# Tuning a nanobody against an archaeal YokE-like PH domain

The target is a YokE-like PH domain-containing protein from Archaea, and its sequence here may represent just one domain.

Target sequence: MVEKEIMLACVPKAWYKLDEWFLFFTNKRAIAVKFMAWKSAMGGVVGLVGMHSDEQERKRIMTIQDPNYLLPKKGTFTIDYDGANEIFFKKALMGAKIIFTCSDGNKFTFAIDDKNYFNQAMAAVGPVLGSKLVTKK

Starting binder, a 119-residue nanobody (VHH): QVQLQESGGGLVQAGGSLRLSCAASGTISDIYAMGWYRQAPGKQREWVAGIYTGDLTAYADFVKGRFTISRDNAKNTVFLQMNSLKPEDTAVYYCNRGPPWLLGSGEPWGKGTQVTVSS

Predicted starting complex, target first:
Amino acid sequence: MVEKEIMLACVPKAWYKLDEWFLFFTNKRAIAVKFMAWKSAMGGVVGLVGMHSDEQERKRIMTIQDPNYLLPKKGTFTIDYDGANEIFFKKALMGAKIIFTCSDGNKFTFAIDDKNYFNQAMAAVGPVLGSKLVTKK
Amino acid sequence: QVQLQESGGGLVQAGGSLRLSCAASGTISDIYAMGWYRQAPGKQREWVAGIYTGDLTAYADFVKGRFTISRDNAKNTVFLQMNSLKPEDTAVYYCNRGPPWLLGSGEPWGKGTQVTVSS
């Protein structure tokens, strides 16, 4: 039986390679969305001056509940949990990181500005990730 | 229209149990996710638990297995079963229908239901 994909969390202002990303977590994968690429893709729709501010668009992105709406778009990529060996939710007093170590040798490190979203995401994906979720090393 | 109404709070001694209810005016099986939040006097409102489509659940770390969120689609009601209650659980409890990662933003709050846990 194919399990329906469900959005569980979104972490805004996740920084990767000097760009601002939104990290969505479903019950099957993480979906990383680059904000500048998202805005560029939406430019034709919101090309009228003053229809959306960046902050309004950031809020709108966070309301997306259907993972298929995020894909396939320029500036997005996915990290299937089956292809990840470890997802490290790393806390520090002055920040947080989410670090994906993938079985194909790729590693993705996101610096997280807001611990409240980080904490909700960690709680929401923990049951799905099981032992792949690491909080201490 | 008023969407959600909390009930089931009260005064209990530490170690006791309460079951909170969140009655909805519409069909809850169509709601993507619902969550429980709480606010103690002088503190910020904090997320407690969420239930998603497919009955996946998530809980804040401080819950430590003591609370269980559930829903009854026939009654259009979401519940929070709270066991092993502690004085620090004293707060007004709210339900909210926004996705849990929005942390309650963008949705109006009800009056809540008071939970008071005495030592």

The site brings together three parts of the target: an N-terminal loop leading into the strand Leu8–Cys10, a helix end and loop spanning Met62–Gln65, and a helical surface from Asn116 to Val128. Numbering is sequential along each chain and follows no antibody scheme.

All structures and binding effects here are computed, not measured. Each trial makes substitutions in the template, meaning the best design so far, and is compared with it.

## Trial 1: W101I

Given W101I, the variant is expected to fall far short of the template in binding the target. In the template, CDR3 residue Trp101 lies against the target's Met7, Leu8, Ala9 and Cys10 and hydrogen-bonds to the Met62 backbone. With isoleucine, no reliable complex emerges. Isoleucine is hydrophobic but lacks the broad ring and its NH donor, so it probably cannot bridge these two parts of the site.

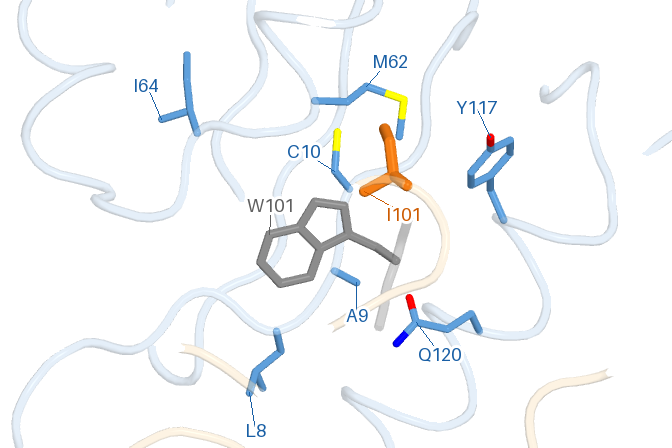
W101I near target Leu8, Cys10 and Met62, with the variant overlaid on the template's pose (old side chain gray, new one orange, target residues blue). Throughout, dashed lines are the polar contacts of just the one model drawn; some don't hold up in repeat predictions, and the text doesn't count them.

## Trial 2: Y52I, P99D and W101S

Following Y52I, P99D and W101S, predicted binding drops sharply. The template's Tyr52, in CDR2, rests on target Ile6 and Leu8 and hydrogen-bonds to the Leu8 backbone and Gln120. Pro99, in CDR3, meets target Gln65. The variant gives up two aromatic rings and trades a rigid proline for a charge, and its placement becomes uncertain. The loss cannot be divided among the three substitutions.

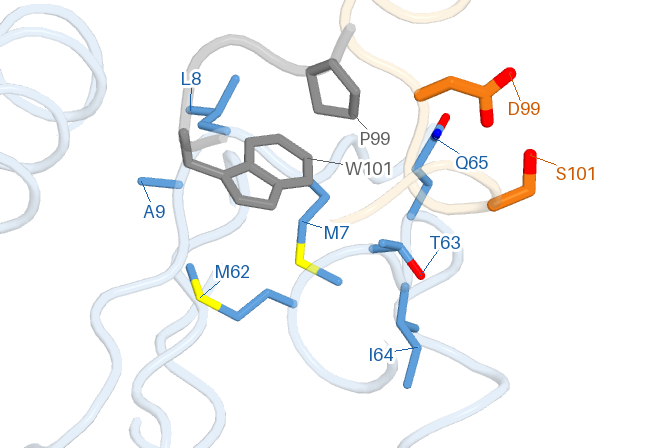
W101S and P99D near target Met7, Met62 and Gln65, with the variant overlaid on the template's pose.

## Trial 3: Y52E

Note on Y52E: predicted binding goes down steeply. The variant finds no dependable position on the target. Glutamate can accept hydrogen bonds, but it cannot donate one as the tyrosine hydroxyl does. It would also put a charge against the target's nonpolar Ile6 and Leu8, a likely penalty.

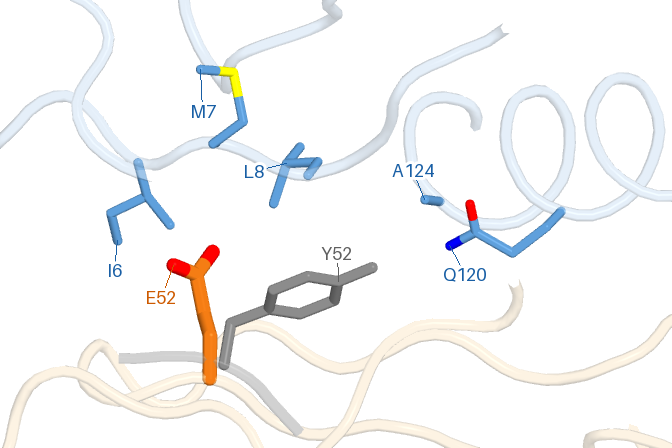
Y52E near target Ile6, Leu8 and Gln120, with the variant overlaid on the template's pose.

## Trial 4: W101Y

Relative to the template, W101Y is predicted to bind much worse. Tyrosine retains an aromatic ring and a donor, yet the binding arrangement is left unresolved. Its smaller ring and differently placed donor may be unable to cover the target strand while reaching the Met62 backbone.

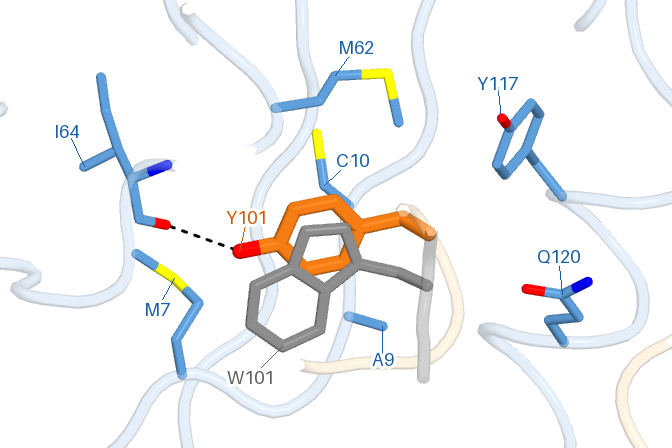
W101Y near target Ala9, Cys10, Met62 and Tyr117.

## Trial 5: W101S

This trial evaluates W101S alone, and the binder is predicted to bind far more weakly than the template. Again there is no well-defined complex. Serine offers almost none of the surface that tryptophan presents to target Met7–Cys10. This substitution is enough to produce a large loss, so trial 2 says little about its two companions.

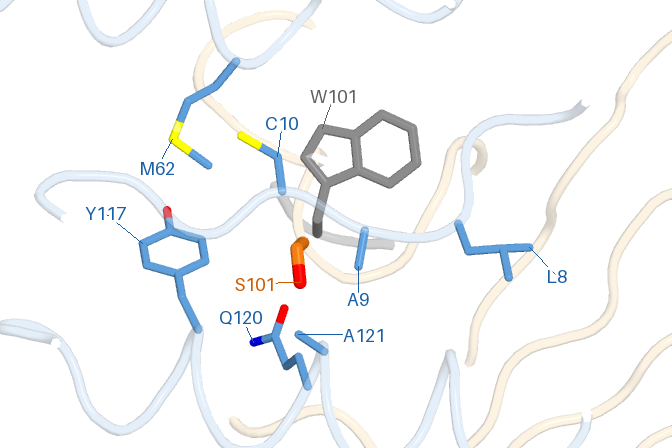
W101S near target Leu8, Cys10, Met62 and Gln120.

## Trial 6: Y59H

Given Y59H, the variant is expected to surpass the template in binding. Binder position 59 lies at the end of CDR2, on the rim of the interface, where tyrosine and histidine alike only graze target Ala123. The contacts do not explain the gain. His59 joins the template.

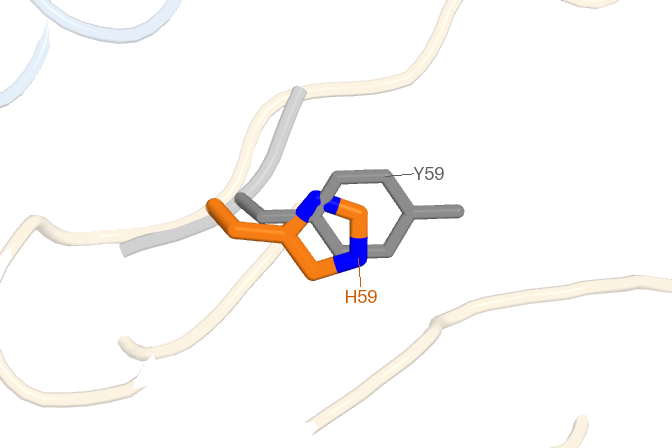
Y59H, with no target residue near enough to be drawn.

## Trial 7: G54Q

Following G54Q, predicted binding is enhanced. Gly54, in CDR2, has no lasting contact with the target, whereas glutamine brushes Glu3, Lys4 and Ile6 in its N-terminal loop. A long, neutral, polar side chain plausibly suits this mixture of charges, although the contacts are light and binder Leu102 loses touch with target Thr63. Gln54 is carried forward alongside His59.

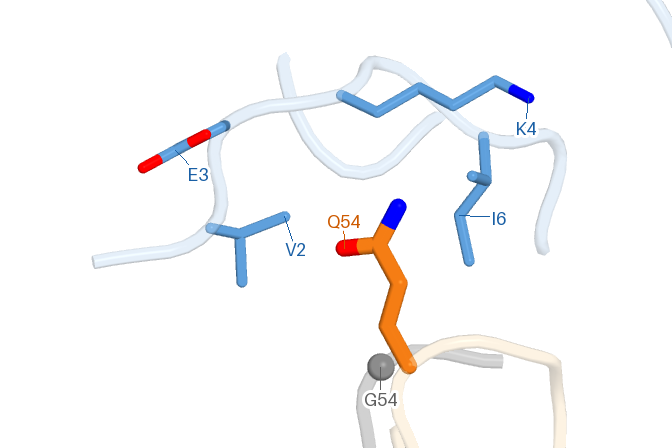
G54Q near target Val2, Glu3, Lys4 and Ile6.

## Trial 8: P99Y

Note on P99Y: predicted binding falls substantially. Where proline simply rests against target Gln65, tyrosine contacts Thr63 and Gln65 and hydrogen-bonds to both, through the backbone in the case of Thr63. Elsewhere, binder Tyr52 loses its bond to Gln120, and Trp101 loses a Gln65 contact that it makes in the current template. Proline may hold CDR3 in a shape that serves the wider interface, a benefit that extra local bonds do not replace.

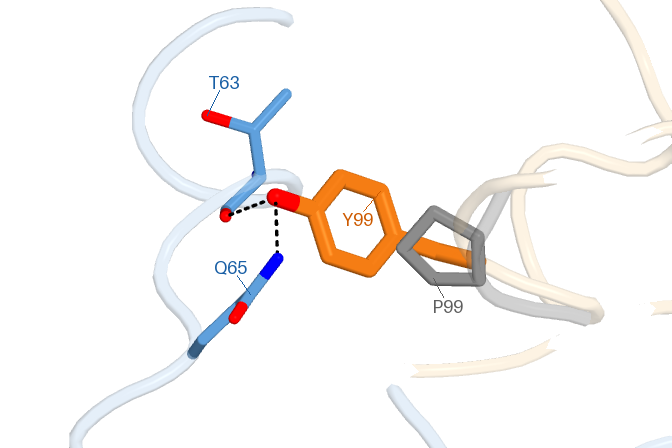
P99Y beside target Thr63 and Gln65.

## Trial 9: Y32K, L102E and L103F

Relative to the template, the combination of Y32K, L102E and L103F is expected to bind much worse. Tyr32, in CDR1, hydrogen-bonds to the target's Met7 backbone and leans on Gln65, while lysine keeps no stable contact. In CDR3, Glu102 still meets target Met62, and Phe103 meets Asn116, Tyr117 and Gln120, as the leucines do. Position 32 shows the clearest damage, but a charge beside Met62 or extra bulk at 103 could also contribute.

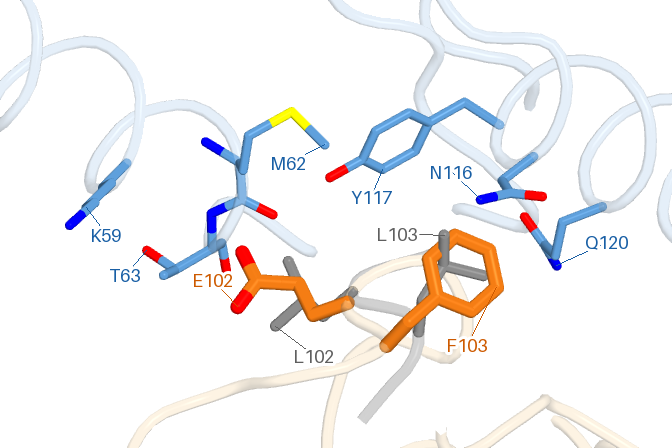
L103F and L102E near target Met62, Thr63, Asn116, Tyr117 and Gln120.

## Trial 10: Q54D

With Q54D evaluated, the binder is predicted to bind far more weakly than the template. Aspartate loses glutamine's light contacts with target Glu3, Lys4 and Ile6, and nearby binder Leu56 parts from Ile6. The shorter side chain may not reach the loop, and its negative charge may be unwelcome near Glu3.

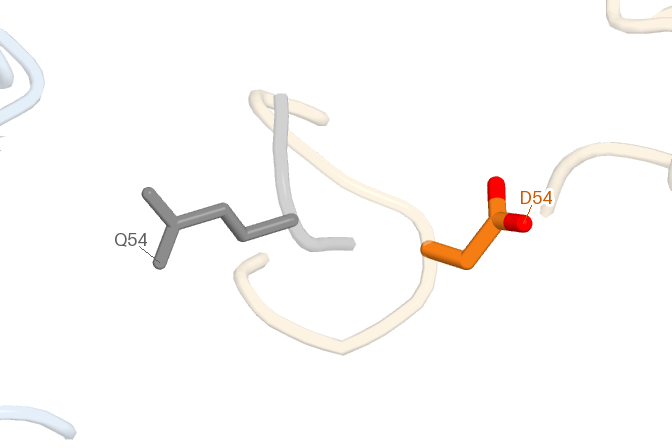
Q54D, with the old binder overlaid on the new pose and no target residue near enough to be drawn.

## Trial 11: W101S

Given W101S, now in the template carrying Gln54 and His59, the variant is expected to bind far less well. Trp101 here contacts target Met7–Cys10 and Gln65 and keeps its Met62 backbone bond. With serine, the complex again cannot be placed reliably. The CDR2 gains apparently do not make up for the missing ring.

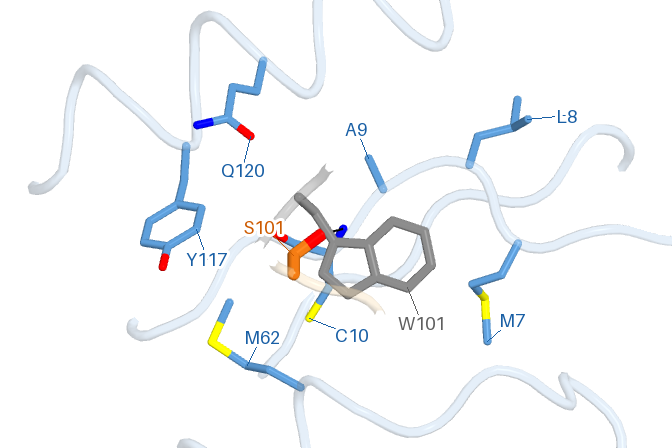
W101S near target Met7, Ala9, Met62 and Tyr117.

## Trial 12: Y32R

Following Y32R, predicted binding is greatly reduced. Like lysine in trial 9, arginine keeps neither the bond to the target's Met7 backbone nor the Gln65 contact. A new contact between binder Leu56 and target Leu8 does not compensate. Both basic residues carry donors, which suggests that the tyrosine ring matters for holding a polar group in the right place.

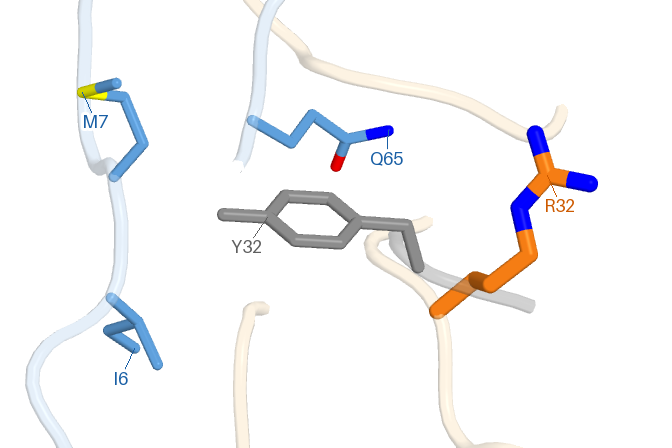
Y32R near target Ile6, Met7 and Gln65.

## Trial 13: A58L

Note on A58L: predicted binding goes down markedly. Ala58, in CDR2, sits against Ala124 on the target's helical surface, and the leucine variant has no convincing fit. Two facing alanines let the proteins approach closely, so a larger side chain probably pushes them apart.

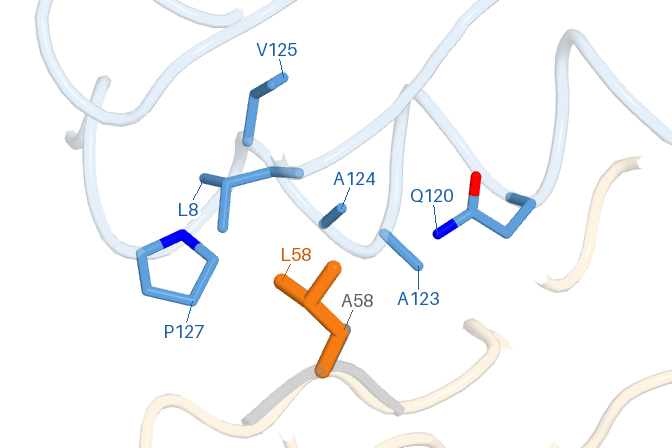
A58L near target Gln120, Ala123 and Ala124, with the variant overlaid on the template's pose.

## Trial 14: L56I, A58H and L102V

Relative to the template, L56I, A58H and L102V together are predicted to bind far worse. In the template, binder Leu56 touches target Ile6, Ala58 touches Ala124, and Leu102 touches Met62. How the variant sits is unclear. Crowding by His58 would agree with trial 13, but the two β-branched replacements are not tested separately and may share the blame.

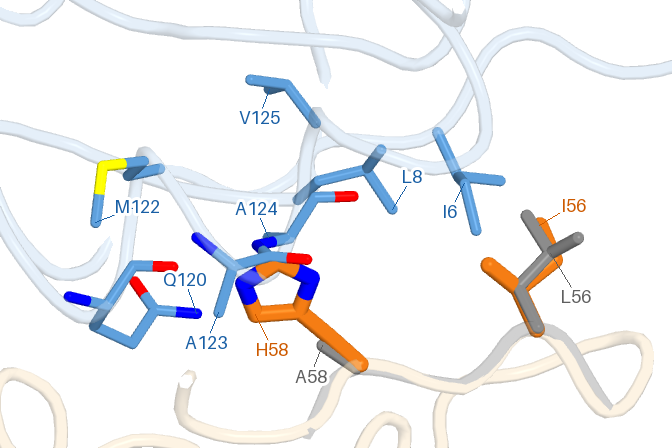
L56I and A58H near target Ile6, Leu8 and Ala124, with the variant overlaid on the template's pose.

## Trial 15: Y52W

On evaluating Y52W, the binder is expected to bind much more weakly than the template. Tryptophan still lies against target Ile6 and Leu8 and also reaches Ala124. However, a hydrogen bond to the Met7 backbone replaces those to the Leu8 backbone and Gln120, and binder Leu103 loses contact with Asn116. Together with Y52E, this suggests that the position depends on tyrosine's particular shape and hydroxyl placement.

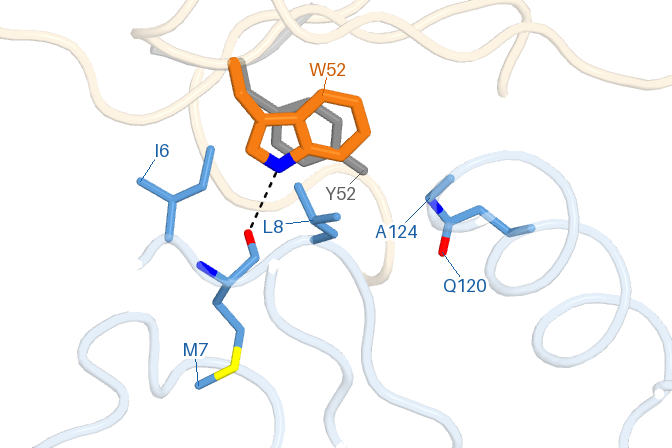
Y52W near target Ile6, Met7, Leu8, Gln120 and Ala124.

## Trial 16: D30S, L56Y and L103R

Given D30S, L56Y and L103R, the variant is expected to surpass the template in binding. In CDR2, Leu56 meets target Ile6, whereas Tyr56 spreads across Ile6, Leu8, Pro127 and Val128 and hydrogen-bonds to the Ala124 backbone. A ring with a polar tip suits such a nonpolar patch bordered by backbone.

Position 30, in CDR1, has no persistent target contact before or after. Arg103 gives up leucine's contacts with target Tyr117 and Gln120 and only skims Asn116. Meanwhile, binder Trp101 exchanges Gln65 for Tyr117, and Leu102 regains Thr63. Tyr56 offers a plausible explanation, but no variant isolates it. All three substitutions are kept.

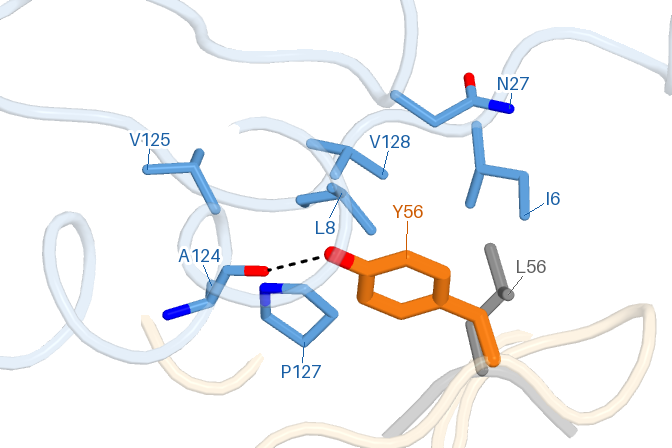
L56Y near target Ile6, Leu8, Ala124, Pro127 and Val128.

## What this target wants from a binder

The best design overall is the trial 16 variant, carrying D30S, G54Q, L56Y, Y59H and L103R. It is predicted to bind far better than the starting nanobody, and its interface is modelled with confidence.

Final sequence: QVQLQESGGGLVQAGGSLRLSCAASGTISSIYAMGWYRQAPGKQREWVAGIYTQDYTAHADFVKGRFTISRDNAKNTVFLQMNSLKPEDTAVYYCNRGPPWLRGSGEPWGKGTQVTVSS

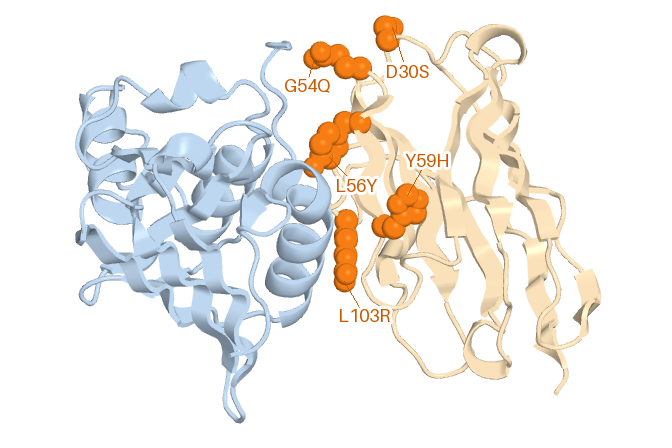
The final complex, with the target pale blue, the binder pale orange and the side chains that differ from the start as orange spheres.

The predictions favor aromatic binder residues that pair surface contact with a hydrogen bond to the target's backbone: Trp101 to Met62, Tyr52 to Leu8, and Tyr32 to Met7. Every replacement tried at these positions is disfavored, including the aromatic swaps at 52 and 101. Tyr56 follows the same pattern with Ala124, though its own contribution remains an inference.

Around these anchors, the predictions favor a small Ala58 opposite target Ala124, a rigid Pro99 beside Gln65, and a long, neutral Gln54, which in the final model hydrogen-bonds to the Lys4 backbone. His59 is favored for reasons the contacts do not reveal. Binder Leu102 covers target Met62 and Thr63, while Pro100 and framework Trp47 meet Gln120, but none is tested alone. Ser30 and Arg103 are at least tolerated alongside Tyr56.

The changes to avoid, according to the predictions, are shrinking Trp101, enlarging Ala58, putting tyrosine at 99, placing an acidic residue at 52 or 54, and placing a basic one at 32.